Biochemist: The target is cytochrome c5 from Legionella jordanis: MHLRILPLIIGSVLAYTTSAATHHPQEFLKNIQGSKNEGEQIVQHFCSNCHAEQPMIVIGAPRMNQKEDWEPRIKNGVSVVMQHTIEGVGAMPPRGGCFECSDQQLILAIIAMLPKEFKESFSTALEKSNSK

The starting nanobody, numbered sequentially along its chain, is: EVQLVESGGGLVQAGGSLRLSCAASGRTSSTFYMGWFRQAPGKERTFVARISLVLGRTYYADSVKGRFTISRDNAKNTVYLQMNSLKPEDTAIYYCAAKLLFRPSDEFDYWGQGTQVTVSS

Backbone model:
Amino acid sequence: MHLRILPLIIGSVLAYTTSAATHHPQEFLKNIQGSKNEGEQIVQHFCSNCHAEQPMIVIGAPRMNQKEDWEPRIKNGVSVVMQHTIEGVGAMPPRGGCFECSDQQLILAIIAMLPKEFKESFSTALEKSNSK
Amino acid sequence: EVQLVESGGGLVQAGGSLRLSCAASGRTSSTFYMGWFRQAPGKERTFVARISLVLGRTYYADSVKGRFTISRDNAKNTVYLQMNSLKPEDTAIYYCAAKLLFRPSDEFDYWGQGTQVTVSS
Repeated sequence: MHLRILPLIIGSVLAYTTSAATHHPQEFLKNIQGSKNEGEQIVQHFCSNCHAEQPMIVIGAPRMNQKEDWEPRIKNGVSVVMQHTIEGVGAMPPRGGCFECSDQQLILAIIAMLPKEFKESFSTALEKSNSK
Repeated sequence: EVQLVESGGGLVQAGGSLRLSCAASGRTSSTFYMGWFRQAPGKERTFVARISLVLGRTYYADSVKGRFTISRDNAKNTVYLQMNSLKPEDTAIYYCAAKLLFRPSDEFDYWGQGTQVTVSS
């Protein structure tokens, strides 16, 4: 006697592949490019564990908006700040670990972390270092 | 390794307007300035305008201030030159150029092939 009926239960596998997209920082960076808060979003995504006002990782990184943390770094000059960001320094990895970030995006992130009183002077010094 | 493609040139009557576009592609991650230069026949190439891609600050040659406006769309890696109140002396090949961050020269590093703008009287 042939058993003819296998119960075929086809569950639709709604594969939520969105978890694979969250491992692709290129898509995140592309999506935020040009937004008014682009720098802040980069800081929140890649930098805040060490640079937040209350960092999860306490290693002496300059904290967001803290004048006493940033003033000594700013005094070394814009070129030194950029070099340390791109190449790394001490416990800070090259590019803050965001190898997918453009140099433009790294500049926006730095400006977002600076105390308000330093944002304009940093930007002006950066312009002078790139024009002549 | 950065490619620049200009568009929007053409023939226009004096007093008219044109809008040039420059699309950047390739390894644009270190581009700090984009700008426009122009070269009339038999003349040296001269600066027209530039914009900081990060800071949005703009700079113009005196001959175009108040008539030309440079702008950017960073999401498209594109820079625009809006040219109003055009004069016959604006007739030239217009070149897009890009300058990389922290290059030691004042010269721009990459150049487009140019687009012709002709202003008839």

Structural biologist: Nothing here is measured in a lab: the structures are computed, and each effect is judged from the predicted interface.

Biochemist: What does S30D/T31I/V54A/F102W do to the starting design, our template?

Structural biologist: It underperforms in silico, with no reliable placement on the target. In the template, binder Ser30 hydrogen-bonds to target Asp103, which an aspartate might repel. Alanine also offers less surface than binder Val54 for target Ile107 and Leu108. No single replacement can be blamed.

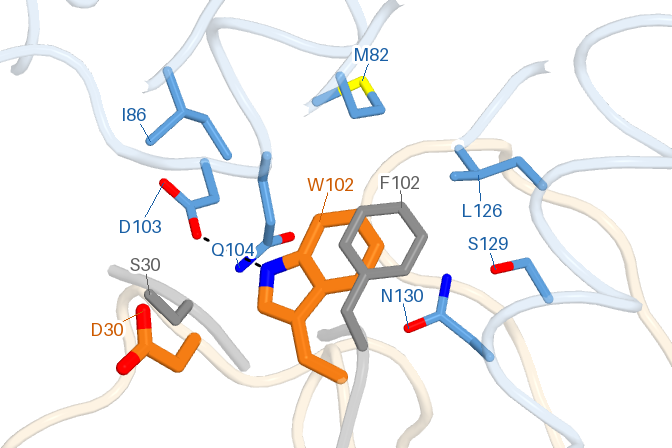
F102W and S30D near target Met82, Asp103 and Asn130, with old side chains gray, new ones orange and target residues blue. The close-ups each come from a single predicted structure, whose polar contacts are dashed; only those that persist from model to model count as bonds in the text.

Biochemist: And L101F alone, in CDR3?

Structural biologist: It is computed to be neutral, so the template stays. Binder Leu101 touches target Asp103 and Ile107, while phenylalanine touches only Ile107.

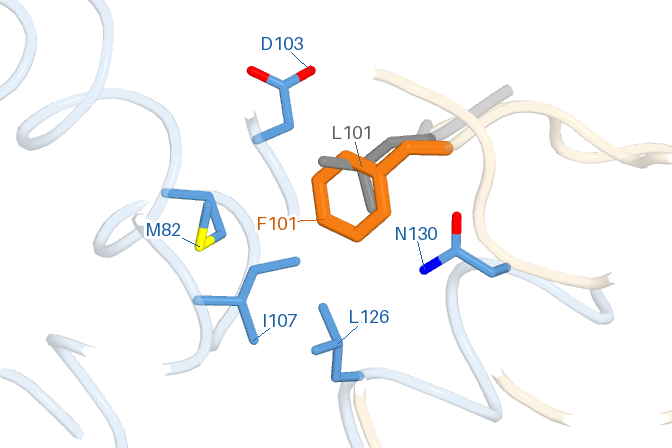
L101F with target Met82, Asp103 and Ile107.

Biochemist: How about F32L/Y33I/F102Y/D106R?

Structural biologist: The set is computed to be unfavorable, and its docking is uncertain. Binder Phe32 normally lies against target Ile107 and Leu126, and binder Tyr33 hydrogen-bonds to target Glu127. Losing both rings may matter, as may putting arginine beside target Lys132.

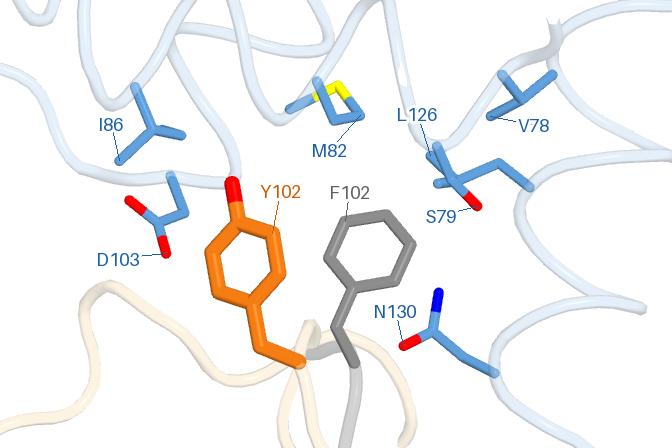
F102Y with target Met82, Leu126 and Asn130.

Biochemist: What comes of F32R/L101E/F102Q/D106Y?

Structural biologist: It underperforms badly in silico, and the model cannot settle on a complex. Binder Phe32, Leu101 and Phe102 cover target Ile107, Leu126 and Met82 between them. Charged or polar groups probably suit that greasy patch poorly.

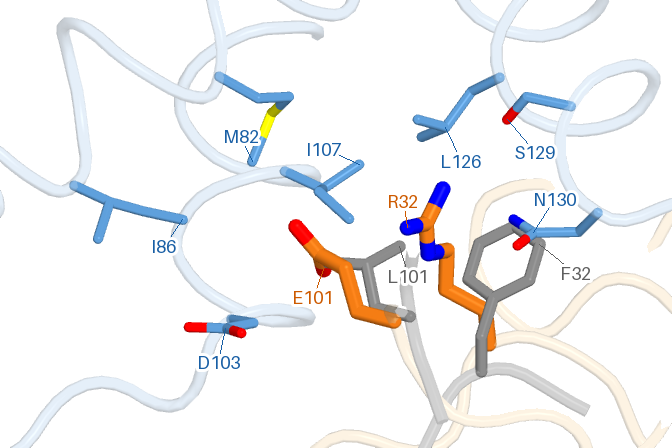
F32R and L101E with target Asp103, Ile107 and Leu126.

Biochemist: And S29M/R57K/Y59V?

Structural biologist: This trial is computed to be strongly unfavorable, again without a dependable structure. Binder Ser29 sits against target Ser102, where methionine may be too bulky. The template's Arg57 pairs with target Glu120 and its Tyr59 hydrogen-bonds to Glu127, so several contacts are disturbed together.

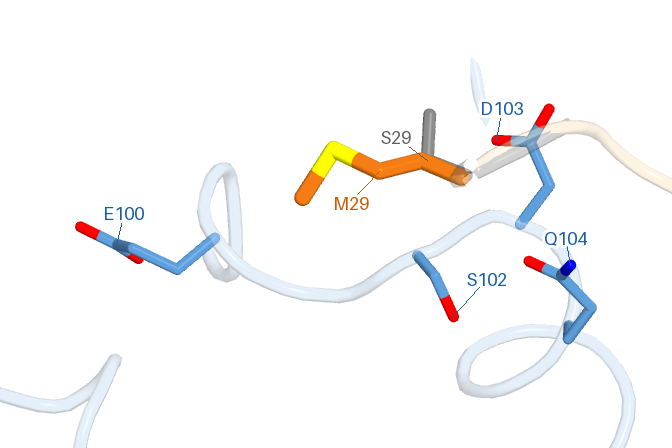
S29M laid onto the earlier design's pose, with target Ser102, Asp103 and Gln104.

Biochemist: What about T28H, in CDR1?

Structural biologist: It outperforms the template in silico and takes its place. Histidine keeps threonine's backbone hydrogen bond to target Gln104, and binder framework residue Asn77 gains one to target Gln33. Any benefit may therefore be indirect.

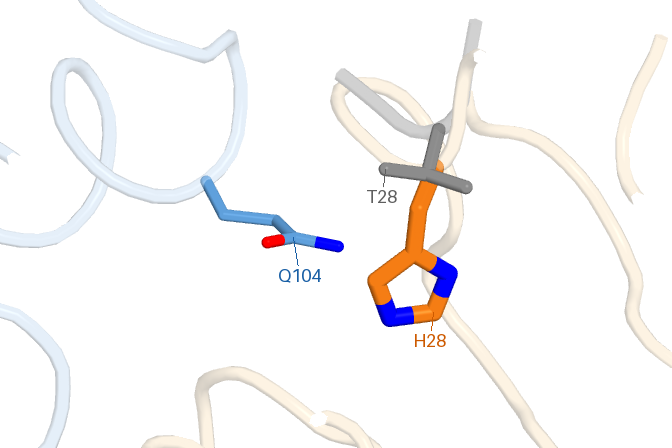
T28H with target Gln104.

Biochemist: How does S30K/R50Q/R57Q fare?

Structural biologist: It underperforms by a wide margin in silico, with no trustworthy pose. Binder Ser30 gives way to a long lysine beside target Asp103, and glutamine cannot reproduce binder Arg57's salt bridges to Glu120 and Glu127. Binder Arg50 has no stable target contact to lose. Which replacement matters is unresolved.

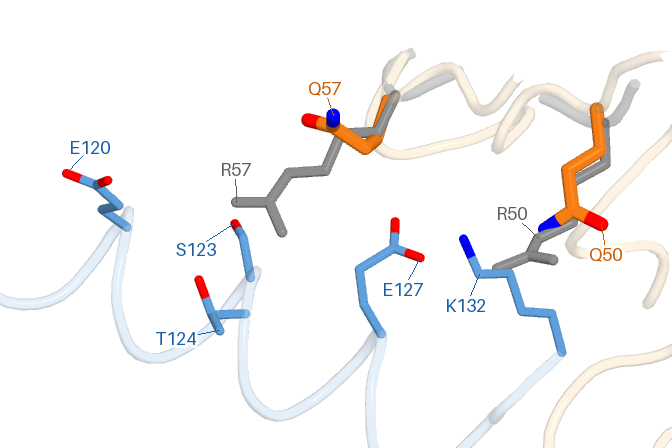
R57Q and R50Q with target Glu120, Thr124 and Glu127.

Biochemist: And F32T/Y59F/F102L?

Structural biologist: These are computed to be highly unfavorable, leaving the binder's position uncertain. Threonine is a small, polar substitute for binder Phe32 against target Leu126, which is a plausible cause. But the binder also loses Tyr59's hydroxyl at target Glu127 and Phe102's ring at Met82.

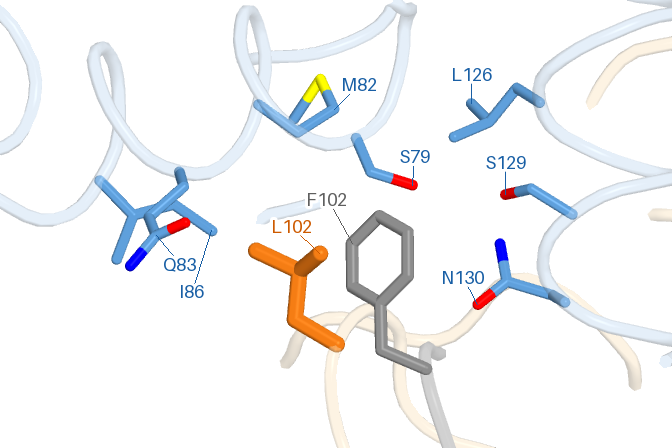
F102L with target Met82, Leu126 and Asn130.

Biochemist: What happens with S52N/R57F/L101F/F102N?

Structural biologist: The combination outperforms in silico and becomes the template. Binder Asn52 hydrogen-bonds to target Glu127, which serine only grazes. Binder Phe57 gives up arginine's salt bridges but still rests on target Ser123 and Glu127. In CDR3, Phe101 adds target Met82, Leu126 and Asn130 to leucine's contacts, while Asn102 keeps the backbone bond to Asn130. Binder Tyr33 also gains hydrogen bonds to the target backbone.

Since L101F alone is neutral, the ring may spread out only once its bulky neighbor shrinks, though no replacement can claim the credit.

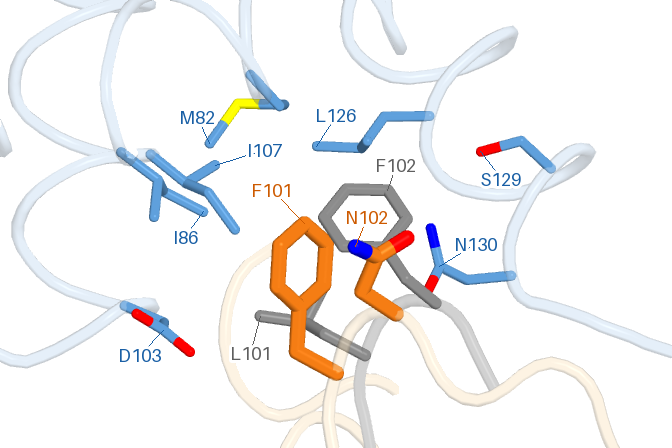
L101F and F102N with target Met82, Ile107, Leu126 and Asn130.

Biochemist: And H28T/L53I/D106G?

Structural biologist: The set is computed to be favorable, and it is carried forward. Restoring binder Thr28 recovers the backbone bond to target Gln104, which His28 barely reaches in the outgoing template. Binder Ile53 just brushes Gln104, and Gly106 largely gives up aspartate's contact with target Lys132. Binder Tyr33 and Leu55 each lose a contact too, so the contacts explain the gain poorly.

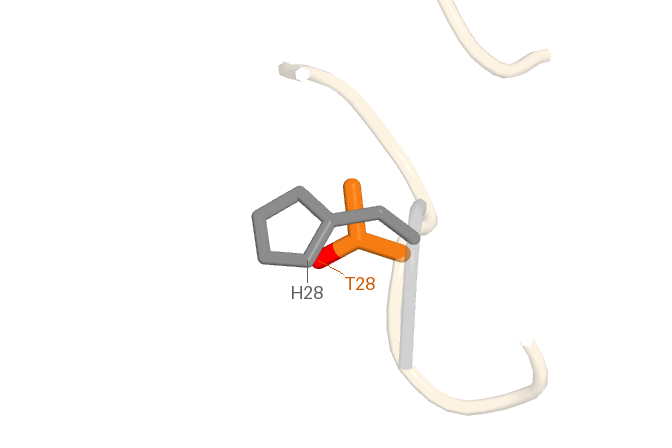
H28T, with no target residue close enough to be drawn.

Biochemist: What does T31G do?

Structural biologist: It underperforms in silico. Binder Gly31 keeps threonine's backbone bond to target Gln104, so lost contacts are not the explanation. Glycine may make CDR1 too flexible.

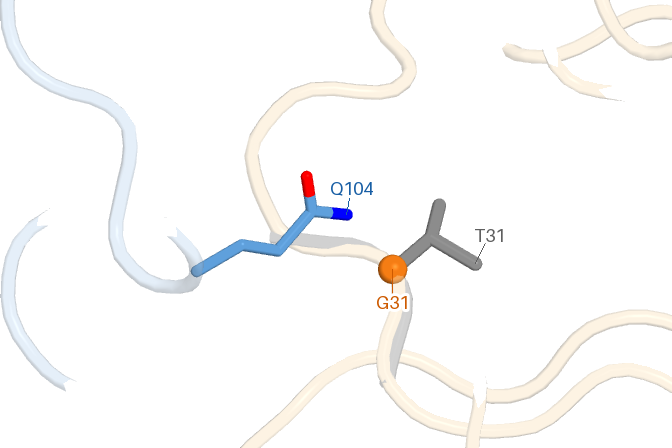
T31G with target Gln104.

Biochemist: And F57W, in CDR2?

Structural biologist: That replacement is computed to be unfavorable. Tryptophan meets the same target residues as phenylalanine, Ser123, Thr124 and Glu127, but binder Leu55 loses target Leu126. The larger ring may nudge its neighbor away.

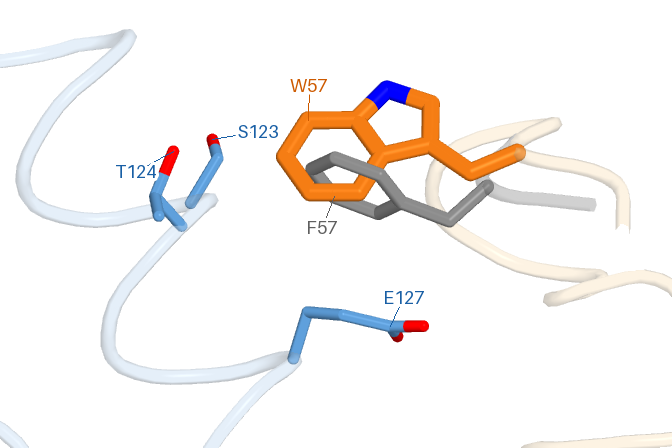
F57W with target Ser123, Thr124 and Glu127.

Biochemist: How about Y59V alone?

Structural biologist: In silico it is about level with the template, which stays. Valine loses binder Tyr59's hydrogen bond and packing with target Glu127. That bond seems dispensable here, perhaps because binder Tyr33 and Asn52 also engage the glutamate.

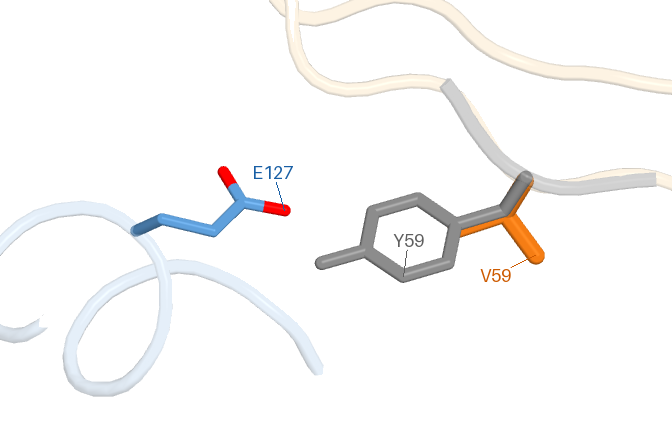
Y59V with target Glu127.

Biochemist: What of T31I/F57R/F101G/G106D?

Structural biologist: It underperforms in silico. On the binder, Ile31 keeps the backbone bond to target Gln104, Arg57 restores salt bridges to Glu120 and Glu127, and Asp106 hydrogen-bonds to the Lys132 backbone. However, Gly101 abandons nearly all the ring's packing, and Tyr33 loses its bonds to the target backbone. The added polar contacts apparently fail to compensate.

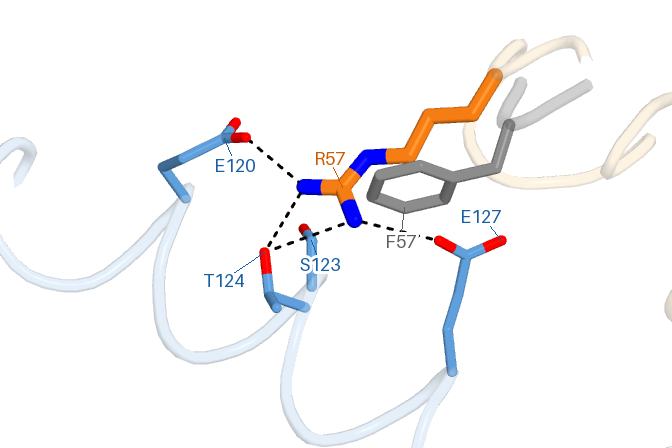
F57R with target Glu120, Thr124 and Glu127.

Biochemist: And F101G by itself?

Structural biologist: It is computed to be strongly unfavorable. Binder Phe101 spans target Met82, Asp103, Ile107, Leu126 and Asn130, whereas glycine holds none of them steadily. Binder Ser29 and Ser30 also lose their bonds to Asp103, suggesting that the ring helps seat CDR1.

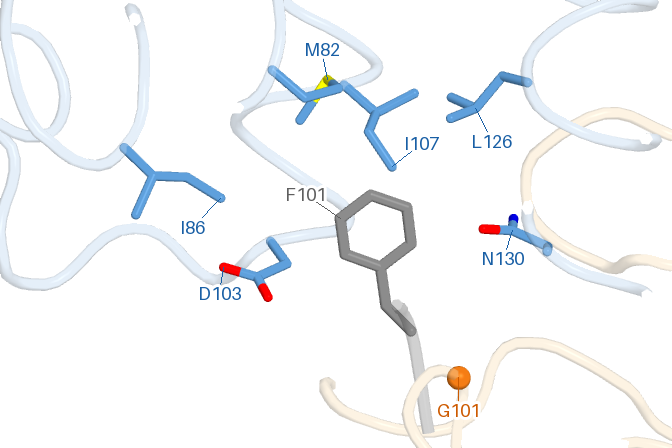
F101G with target Met82, Ile107 and Leu126.

Biochemist: Which design comes out best overall?

Structural biologist: The template from the tenth trial, carrying S52N/L53I/R57F/L101F/F102N/D106G relative to the start. It far outperforms the starting design in silico, with a confidently predicted interface.

Its sequence is: EVQLVESGGGLVQAGGSLRLSCAASGRTSSTFYMGWFRQAPGKERTFVARINIVLGFTYYADSVKGRFTISRDNAKNTVYLQMNSLKPEDTAIYYCAAKLFNRPSGEFDYWGQGTQVTVSS

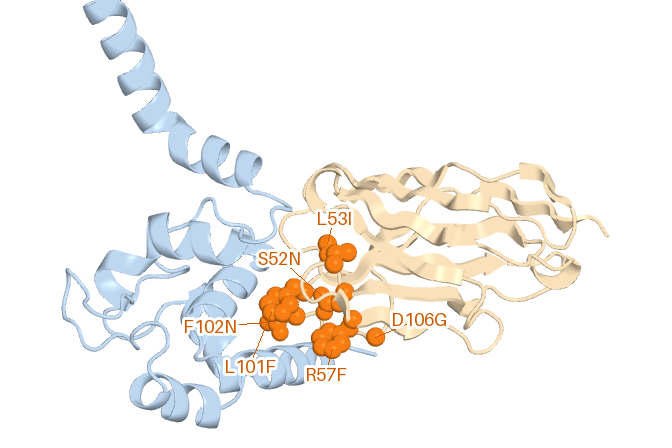
The whole final complex, with the target pale blue, the binder pale orange and side chains that differ from the start as orange spheres.

Biochemist: So what does this target want from a binder?

Structural biologist: The predictions favor hydrophobic cover for target Met82, Ile107, Leu108 and Leu126, supplied by binder Phe101, Phe32, Val54 and Leu55. The evidence is firmest at binder position 101, which needs a sizeable nonpolar side chain, here beside a smaller Asn102.

Around that core, the favored design uses serines and threonines at binder positions 28 to 31 to hydrogen-bond with target Asp103 and Gln104, mostly through the backbone. Binder Tyr33 and Asn52 engage target Glu127, while Tyr59 appears optional. Binder position 57 manages without a salt bridge and prefers phenylalanine to tryptophan.

The predictions argue against glycine at binder positions 31 and 101. They also disfavor charges in the hydrophobic core, replacing Phe32, and bulk or charge at Ser29 and Ser30, although those warnings rest only on combined replacements.